Designing an antibody Fv against a DUF1292 domain protein

A lysine on one of the target's helices is the most distinctive residue of this site: the starting antibody meets it with aromatic rings, hydrogen bonds and a salt bridge. The target is a DUF1292 domain-containing protein from Eubacteriales, possibly just one domain of it.

Target: MDGGIVMEHNPLMSFNDGLEITYSDLKHNNGEDYIILYFEKPNGKESGFNSAKLKYPGNTFSEVNGFNESEMEELMKHAAKTAPLALEFSKEDSVAEV

Starting Fv: VH: DVQLQESGPGLVKPSQSLSLTCSVTGYSITNYSFWNWIRQFPGNKLEWMGYISYDGMKYYNPSLKNRVSITRDTSKNQFFLKLNSVTAEDTARYYCTRDEDGVDYWGQGTLVTVSA VL: DIVMTQSQKFMSTSVGDRVSITCKASQNINNFLAWYQQKPGQSPKLLIYSASTRHTGVPDRFTGSGSGTDFTLTINNMKSEDLADYFCQQEYNYPATFGAGTKLELK

Predicted complex (target, then binder):
Amino acid sequence: MDGGIVMEHNPLMSFNDGLEITYSDLKHNNGEDYIILYFEKPNGKESGFNSAKLKYPGNTFSEVNGFNESEMEELMKHAAKTAPLALEFSKEDSVAEV
Amino acid sequence: DVQLQESGPGLVKPSQSLSLTCSVTGYSITNYSFWNWIRQFPGNKLEWMGYISYDGMKYYNPSLKNRVSITRDTSKNQFFLKLNSVTAEDTARYYCTRDEDGVDYWGQGTLVTVSA
Amino acid sequence: DIVMTQSQKFMSTSVGDRVSITCKASQNINNFLAWYQQKPGQSPKLLIYSASTRHTGVPDRFTGSGSGTDFTLTINNMKSEDLADYFCQQEYNYPATFGAGTKLELK
Repeated sequence: MDGGIVMEHNPLMSFNDGLEITYSDLKHNNGEDYIILYFEKPNGKESGFNSAKLKYPGNTFSEVNGFNESEMEELMKHAAKTAPLALEFSKEDSVAEV
Repeated sequence: DVQLQESGPGLVKPSQSLSLTCSVTGYSITNYSFWNWIRQFPGNKLEWMGYISYDGMKYYNPSLKNRVSITRDTSKNQFFLKLNSVTAEDTARYYCTRDEDGVDYWGQGTLVTVSA
Repeated sequence: DIVMTQSQKFMSTSVGDRVSITCKASQNINNFLAWYQQKPGQSPKLLIYSASTRHTGVPDRFTGSGSGTDFTLTINNMKSEDLADYFCQQEYNYPATFGAGTKLELK
């Protein structure tokens, strides 16, 4: 397996305001399973997007571009409900490949 | 004017399944929201049982894993709870709810008693 | 699971008092804390979400404060209609969990 393979953004949620949430394939670090949630939303400028990543478990945001604090709270509200489910999906997906 | 109303049998025998219906009016269950079942035991303790989302994703409390199932019928604007293998410890008032910013709408709740 | 602790099971109070109800989370939940009011024979009613934001129609005498692990619901100028059970709830990491409740009683 090539460790440089780009992880696909698996569909999770789409919103009427243009926010898209996707999740990574299952990842492993020091015996812990985790995923990354990806957030993307058009920012109203031509070809521009706001973006962020969230590591779950742990609920740690990174690579935040364009979202303000209030918007980040809204992203976390979505993540709190759906990240555990996305983790379950990623585990089922990894088993199904066998 | 969003309203949720629980319905189903109030008495269930041990080892059987509990089945409840939530009828929603004034709001489509396919609009953005999360649709929960929450129960309240004698002594007032509240337990979140699981949700079905507006697009049909389901997540269940791990404490109820393998016993709980939540489904929906979007054409009737209803969602359902099934809890298998009930015991007297499942005696509670069962609420269906909507969650957006917190649990902002609750049904009236229906008492389900599990007794021989 | 995140355990929500309301150490005050019962609180005696009088009309006009300031009342503070506490809730402690077993781990950091940021501001993902809601408060509910439940009167006898009724369903719970959302009062506060995001630790300090009042739900629509909630009187301004109800205020929520705190973040992280320690949270407080304060009722200023307590009224007789405020006698109820009060529950906190976290939504930071599902399964969502509730405190055991605090019952306000008339002194």

That lysine is K81. Binder residues are marked HC (heavy chain) or LC (light chain) and numbered sequentially along each chain; unmarked residues are the target's. Every structure and every effect on binding here is computed, not measured. Each round modifies the current lead, initially the starting Fv.

Round 1. On the matter of HC F34->L / LC Y92->D, predicted binding suffers badly. In the lead, HC F34 rests against K81 and T82, while LC Y92 lies against N59 and M76 and hydrogen bonds to N59 through its backbone. The variant has no reliable placement, and either lost ring could be responsible.

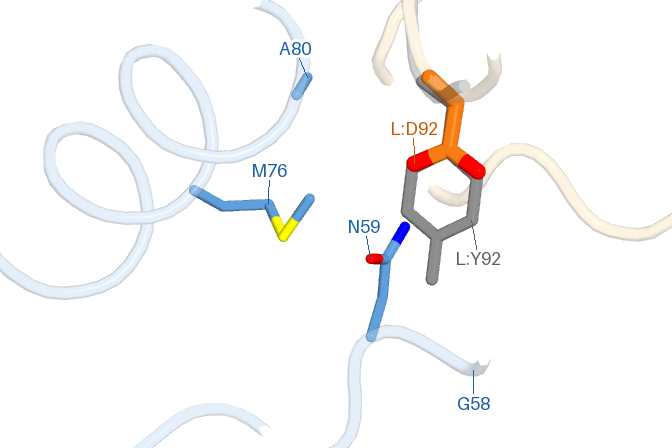
LC Y92->D overlaid on the earlier pose near N59 and M76, with the old side chain gray, the new one orange and target residues blue. Dashes in these pictures mark polar contacts in a single prediction; the discussion ignores those that don't recur across predictions.

Round 2. I'd call LC S50->A / LC Y92->N a heavy loser for predicted binding. No dependable complex emerges. LC S50 has no steady contact to lose, so I suspect the missing tyrosine, which covers more of M76 than asparagine could.

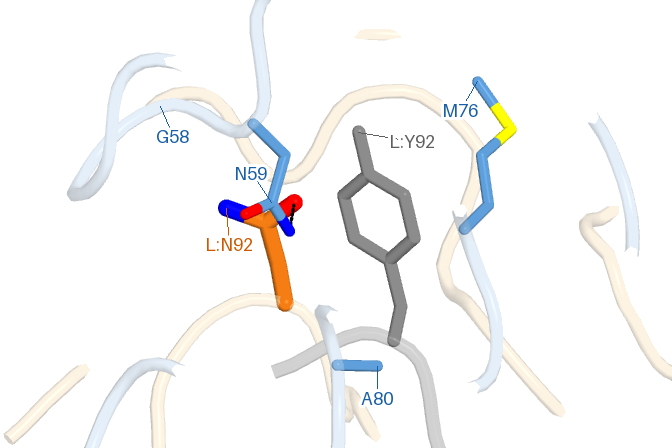
LC Y92->N beside N59, M76 and A80.

Round 3. HC D101->K / LC F32->N seems to hurt modelled binding severely, leaving the pose uncertain. HC D101 forms a salt bridge with K77, despite nearby E74, and LC F32 leans on M76 and K77. Reversing the charge and removing the ring could each do damage.

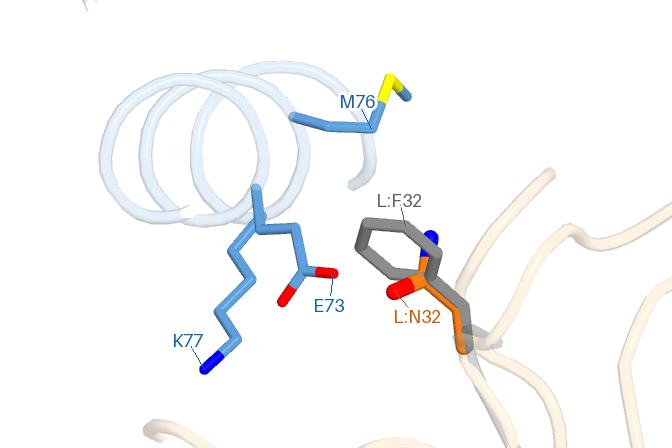
LC F32->N overlaid on the earlier pose near E73, M76 and K77.

Round 4. The LC E91->I / LC Y92->R variant is one to drop, with far worse predicted binding. LC E91 only grazes A80 and K81. Arginine may be a poor stand-in for the ring against M76, but without a trustworthy pose I can't divide the blame.

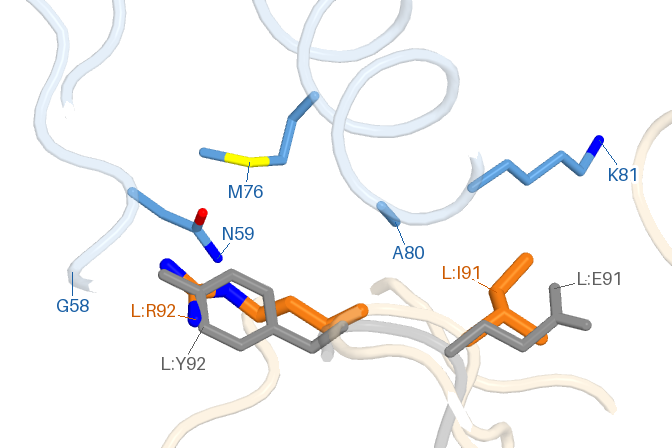
LC E91->I / LC Y92->R near N59, M76, A80 and K81.

Round 5. With HC Y51->V / HC M57->D, predicted binding falls sharply and the complex is poorly defined. HC Y51 presses on K81 and hydrogen bonds to its backbone, which valine's side chain cannot do. HC M57 sits against M13, L85 and F89, a greasy patch where a carboxylate is probably unwelcome.

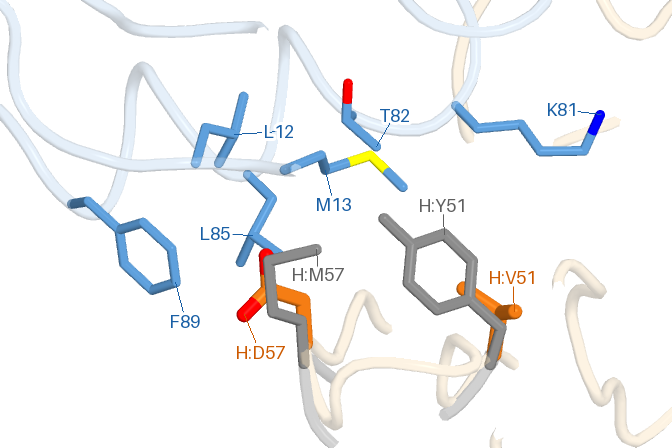
HC Y51->V / HC M57->D overlaid on the earlier pose near M13, K81, L85 and F89.

Round 6. I'd call HC F34->Q / LC Y92->T a major loss for predicted binding. The rings against K81 and M76 both give way to smaller polar groups, and no convincing pose remains. The starting Fv is still the current lead.

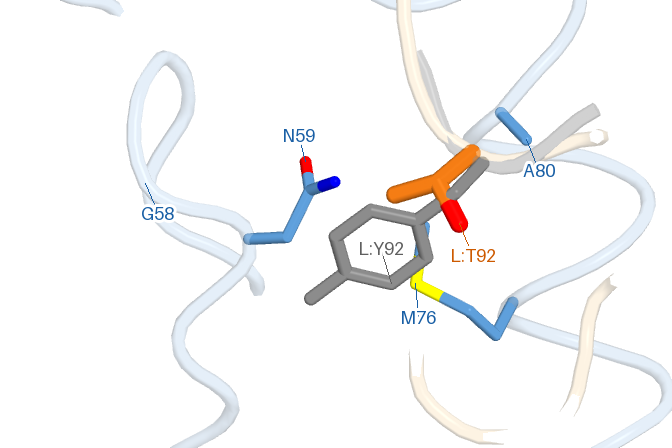
LC Y92->T overlaid on the earlier pose near N59 and M76.

Round 7. LC N30->Q seems to help modelled binding. Neither amide touches the target consistently, so the contacts don't explain the gain. This becomes the current lead.

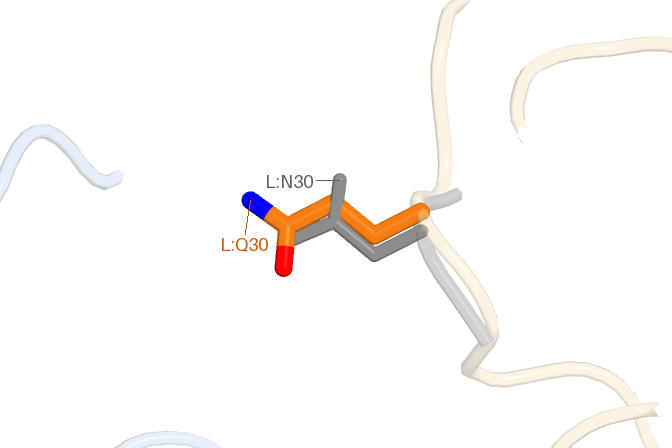
LC N30->Q, with no target residue close enough to draw.

Round 8. The HC Y32->V / LC Y94->R variant gets dropped, as it is predicted to bind far worse. In the current lead, HC Y32 contacts F15 and hydrogen bonds to N16, while LC Y94 covers A80 and K81. Valine lacks a polar tip, and arginine may repel K81, though the unreliable pose confirms neither idea.

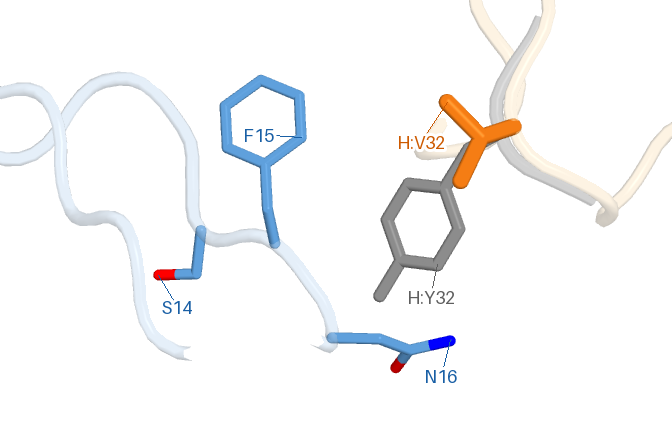
HC Y32->V overlaid on the earlier pose near S14, F15 and N16.

Round 9. As for HC Y54->F, predicted binding improves. The ring stays against M13 and F15, while the hydrogen bond to the S14 backbone disappears. I infer that this spot values nonpolar contact over the hydroxyl. The replacement is carried forward.

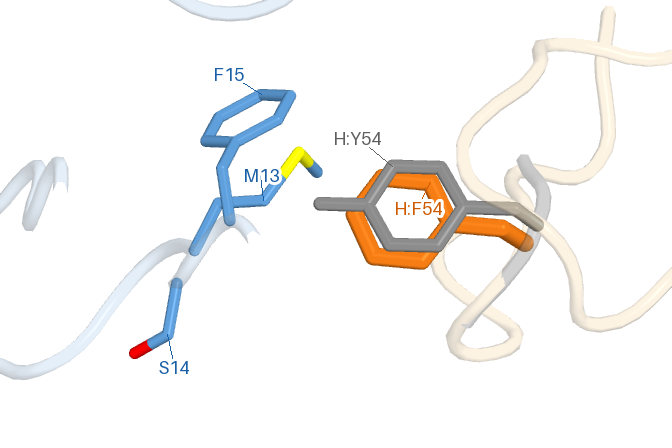
HC Y54->F beside M13, S14 and F15.

Round 10. I'd call HC Y32->F / HC D55->G a loser for predicted binding. HC F32 keeps F15 but loses the tyrosine's contact with N16, and HC G55 gives up a faint touch on L12 and M13. Either loss might matter, and the current lead stands.

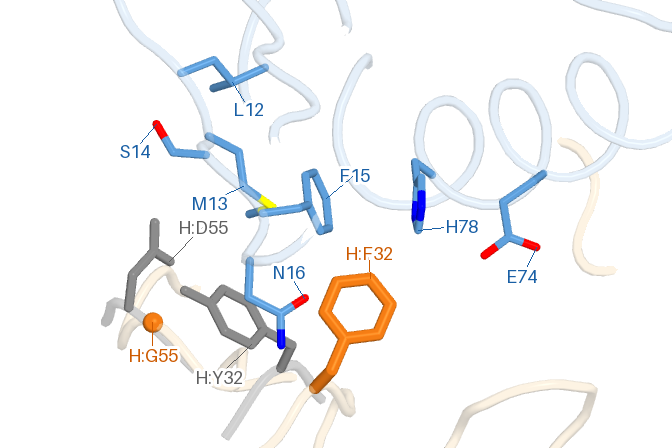
HC Y32->F / HC D55->G near L12, M13, F15 and N16.

Round 11. HC Y32->E / HC E100->D appears to help modelled binding. HC E32 keeps the contacts with F15 and N16 and adds a hydrogen bond to the N16 backbone. HC D100 forms a salt bridge with K77, where the glutamate only brushed K77 and K81. Both plausibly contribute, and both join the current lead.

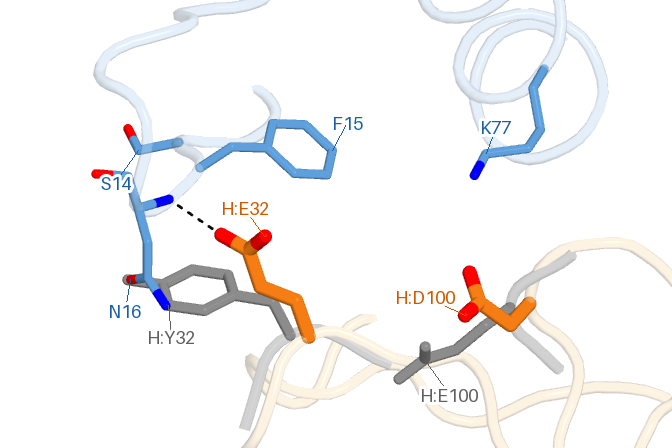
HC Y32->E / HC E100->D near F15, N16 and K77.

Round 12. The HC S53->G / HC D55->L variant is a drop, with weaker predicted binding. HC S53 loses its light touch on M13, and HC L55 merely skims M13 and S14, where the aspartate now rests on M13. HC E32 gains a hydrogen bond to N16, but HC M57 loses F89, so the CDR-H2 loop may be sitting less snugly.

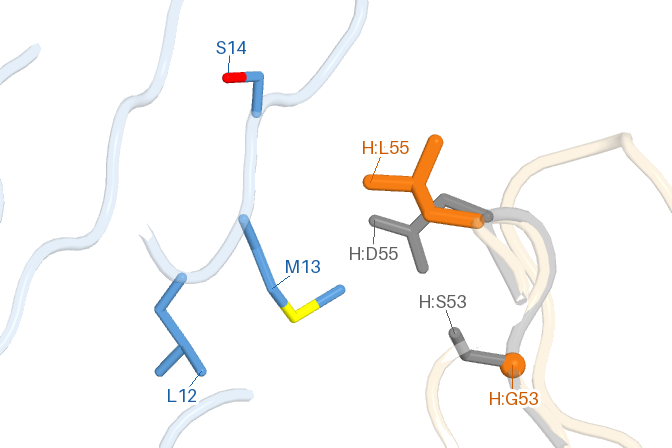
HC S53->G / HC D55->L near L12, M13 and S14.

Round 13. With HC K58->T, predicted binding is essentially unaffected. Both residues only graze L85, which suggests a peripheral position. The current lead keeps its lysine.

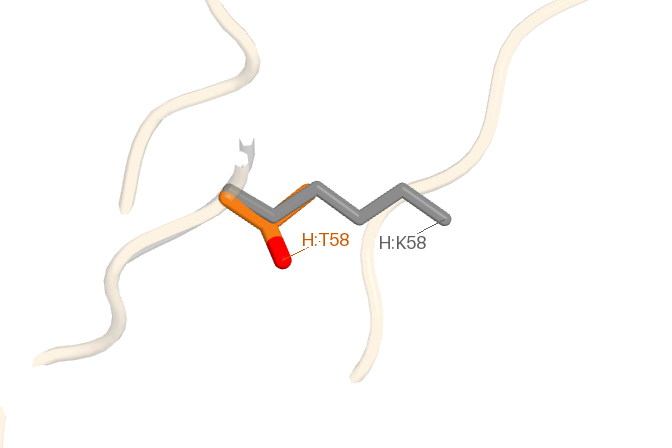
HC K58->T, with no target residue near enough to show.

Round 14. I'd call HC M57->L / LC N93->D a winner for predicted binding. Leucine retains M13, L85 and F89 and also reaches L12. LC D93 lies against Y56 and hydrogen bonds to it, as the asparagine does, and HC E32 picks up a hydrogen bond to N16. Fuller coverage of the greasy patch is a plausible cause, but neither replacement is tested alone. Both are kept.

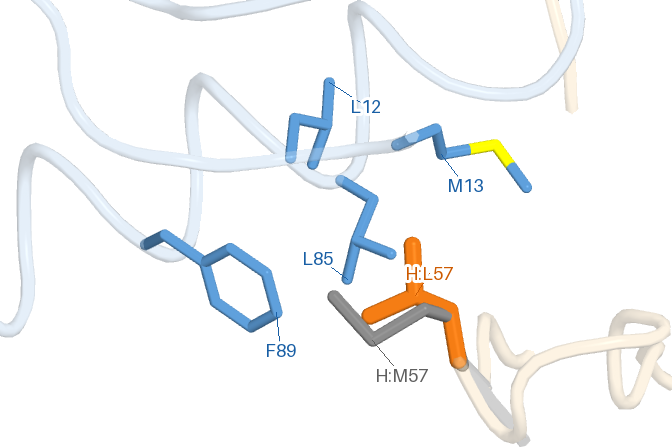
HC M57->L among L12, M13, L85 and F89.

Round 15. LC Y94->F seems not to matter for modelled binding. Either ring covers A80 and K81, and the backbone-to-backbone hydrogen bond with A80 survives, so the hydroxyl looks dispensable. Tyrosine stays.

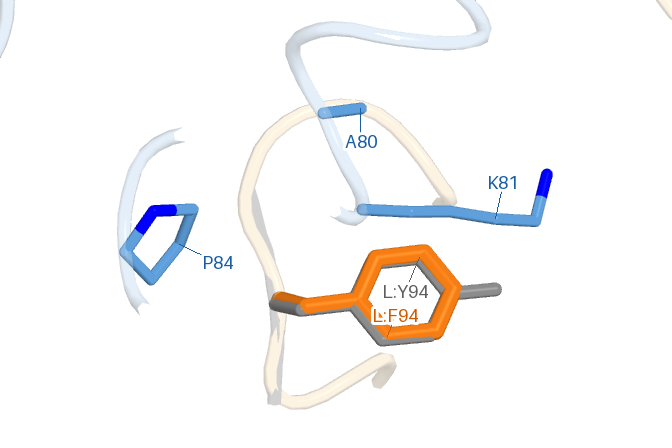
LC Y94->F beside A80, K81 and P84.

Round 16. The HC F34->E variant is a drop, predicted to bind far worse and lacking a credible pose. The phenylalanine sits against M13, K81 and T82. This lone replacement suggests that an acid cannot substitute for the ring's packing, even beside a lysine, which fits the earlier variants carrying leucine or glutamine here.

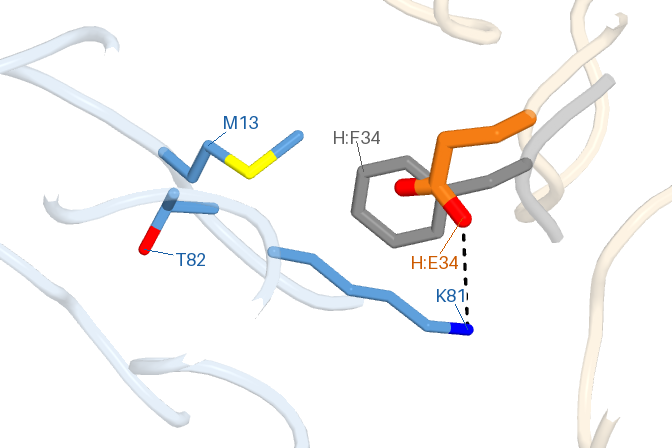
HC F34->E near M13, K81 and T82.

Round 17. On the matter of LC Q30->N, predicted binding is about the same. Again neither residue makes steady contact. Since this undoes round 7 at no evident cost, I wouldn't lean on that earlier gain. Glutamine remains.

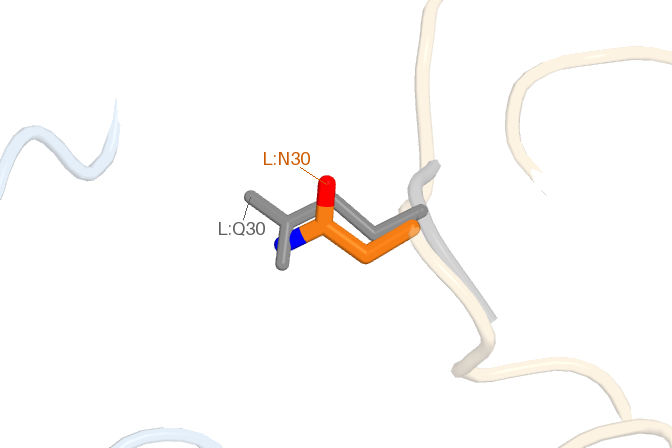
LC Q30->N, with no target residue within drawing range.

The best design is the lead from round 14, carrying HC Y32->E / HC Y54->F / HC M57->L / HC E100->D / LC N30->Q / LC N93->D. Its interface is confidently modelled, and its predicted binding is far better than the starting Fv's.

Final Fv: VH: DVQLQESGPGLVKPSQSLSLTCSVTGYSITNESFWNWIRQFPGNKLEWMGYISFDGLKYYNPSLKNRVSITRDTSKNQFFLKLNSVTAEDTARYYCTRDDDGVDYWGQGTLVTVSA VL: DIVMTQSQKFMSTSVGDRVSITCKASQNIQNFLAWYQQKPGQSPKLLIYSASTRHTGVPDRFTGSGSGTDFTLTINNMKSEDLADYFCQQEYDYPATFGAGTKLELK

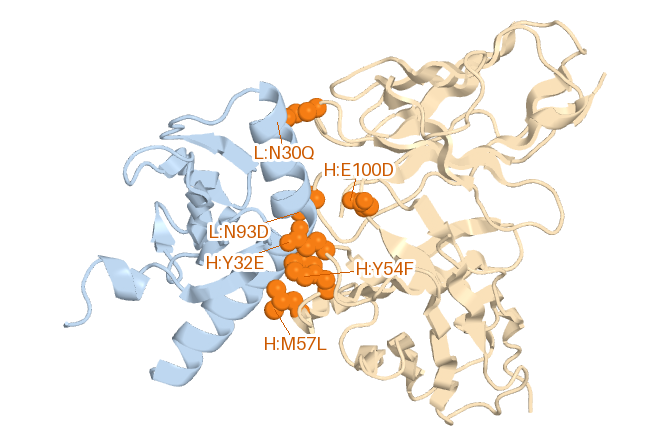
The whole final complex, with the target pale blue, the binder pale orange and side chains that differ from the start as orange spheres.

So what does this target want? The predictions favor aromatic rings around K81, at HC F34, HC Y51 and LC Y94 (where phenylalanine also serves), with HC D99 supplying the salt bridge. HC D101 pairs with K77; the HC D100 bridge does not persist in the final model.

They also favor nonpolar side chains on the hydrophobic surface: HC F54 on M13 and F15, HC L57 on L12, M13, L85 and F89, and LC F32 and LC Y92 on M76. HC Y59, never varied, covers P84, L85 and E88. At the edges, hydrogen-bonding groups fit, with HC E32 at N16 and LC D93 at Y56.

The clearest thing to avoid is an acid in place of HC F34. On the weaker evidence of paired replacements, the predictions also disfavor losing the rings at HC Y51, LC F32, LC Y92 or LC Y94, putting a charge at HC position 57, reversing HC D101, and introducing glycine at HC positions 53 or 55.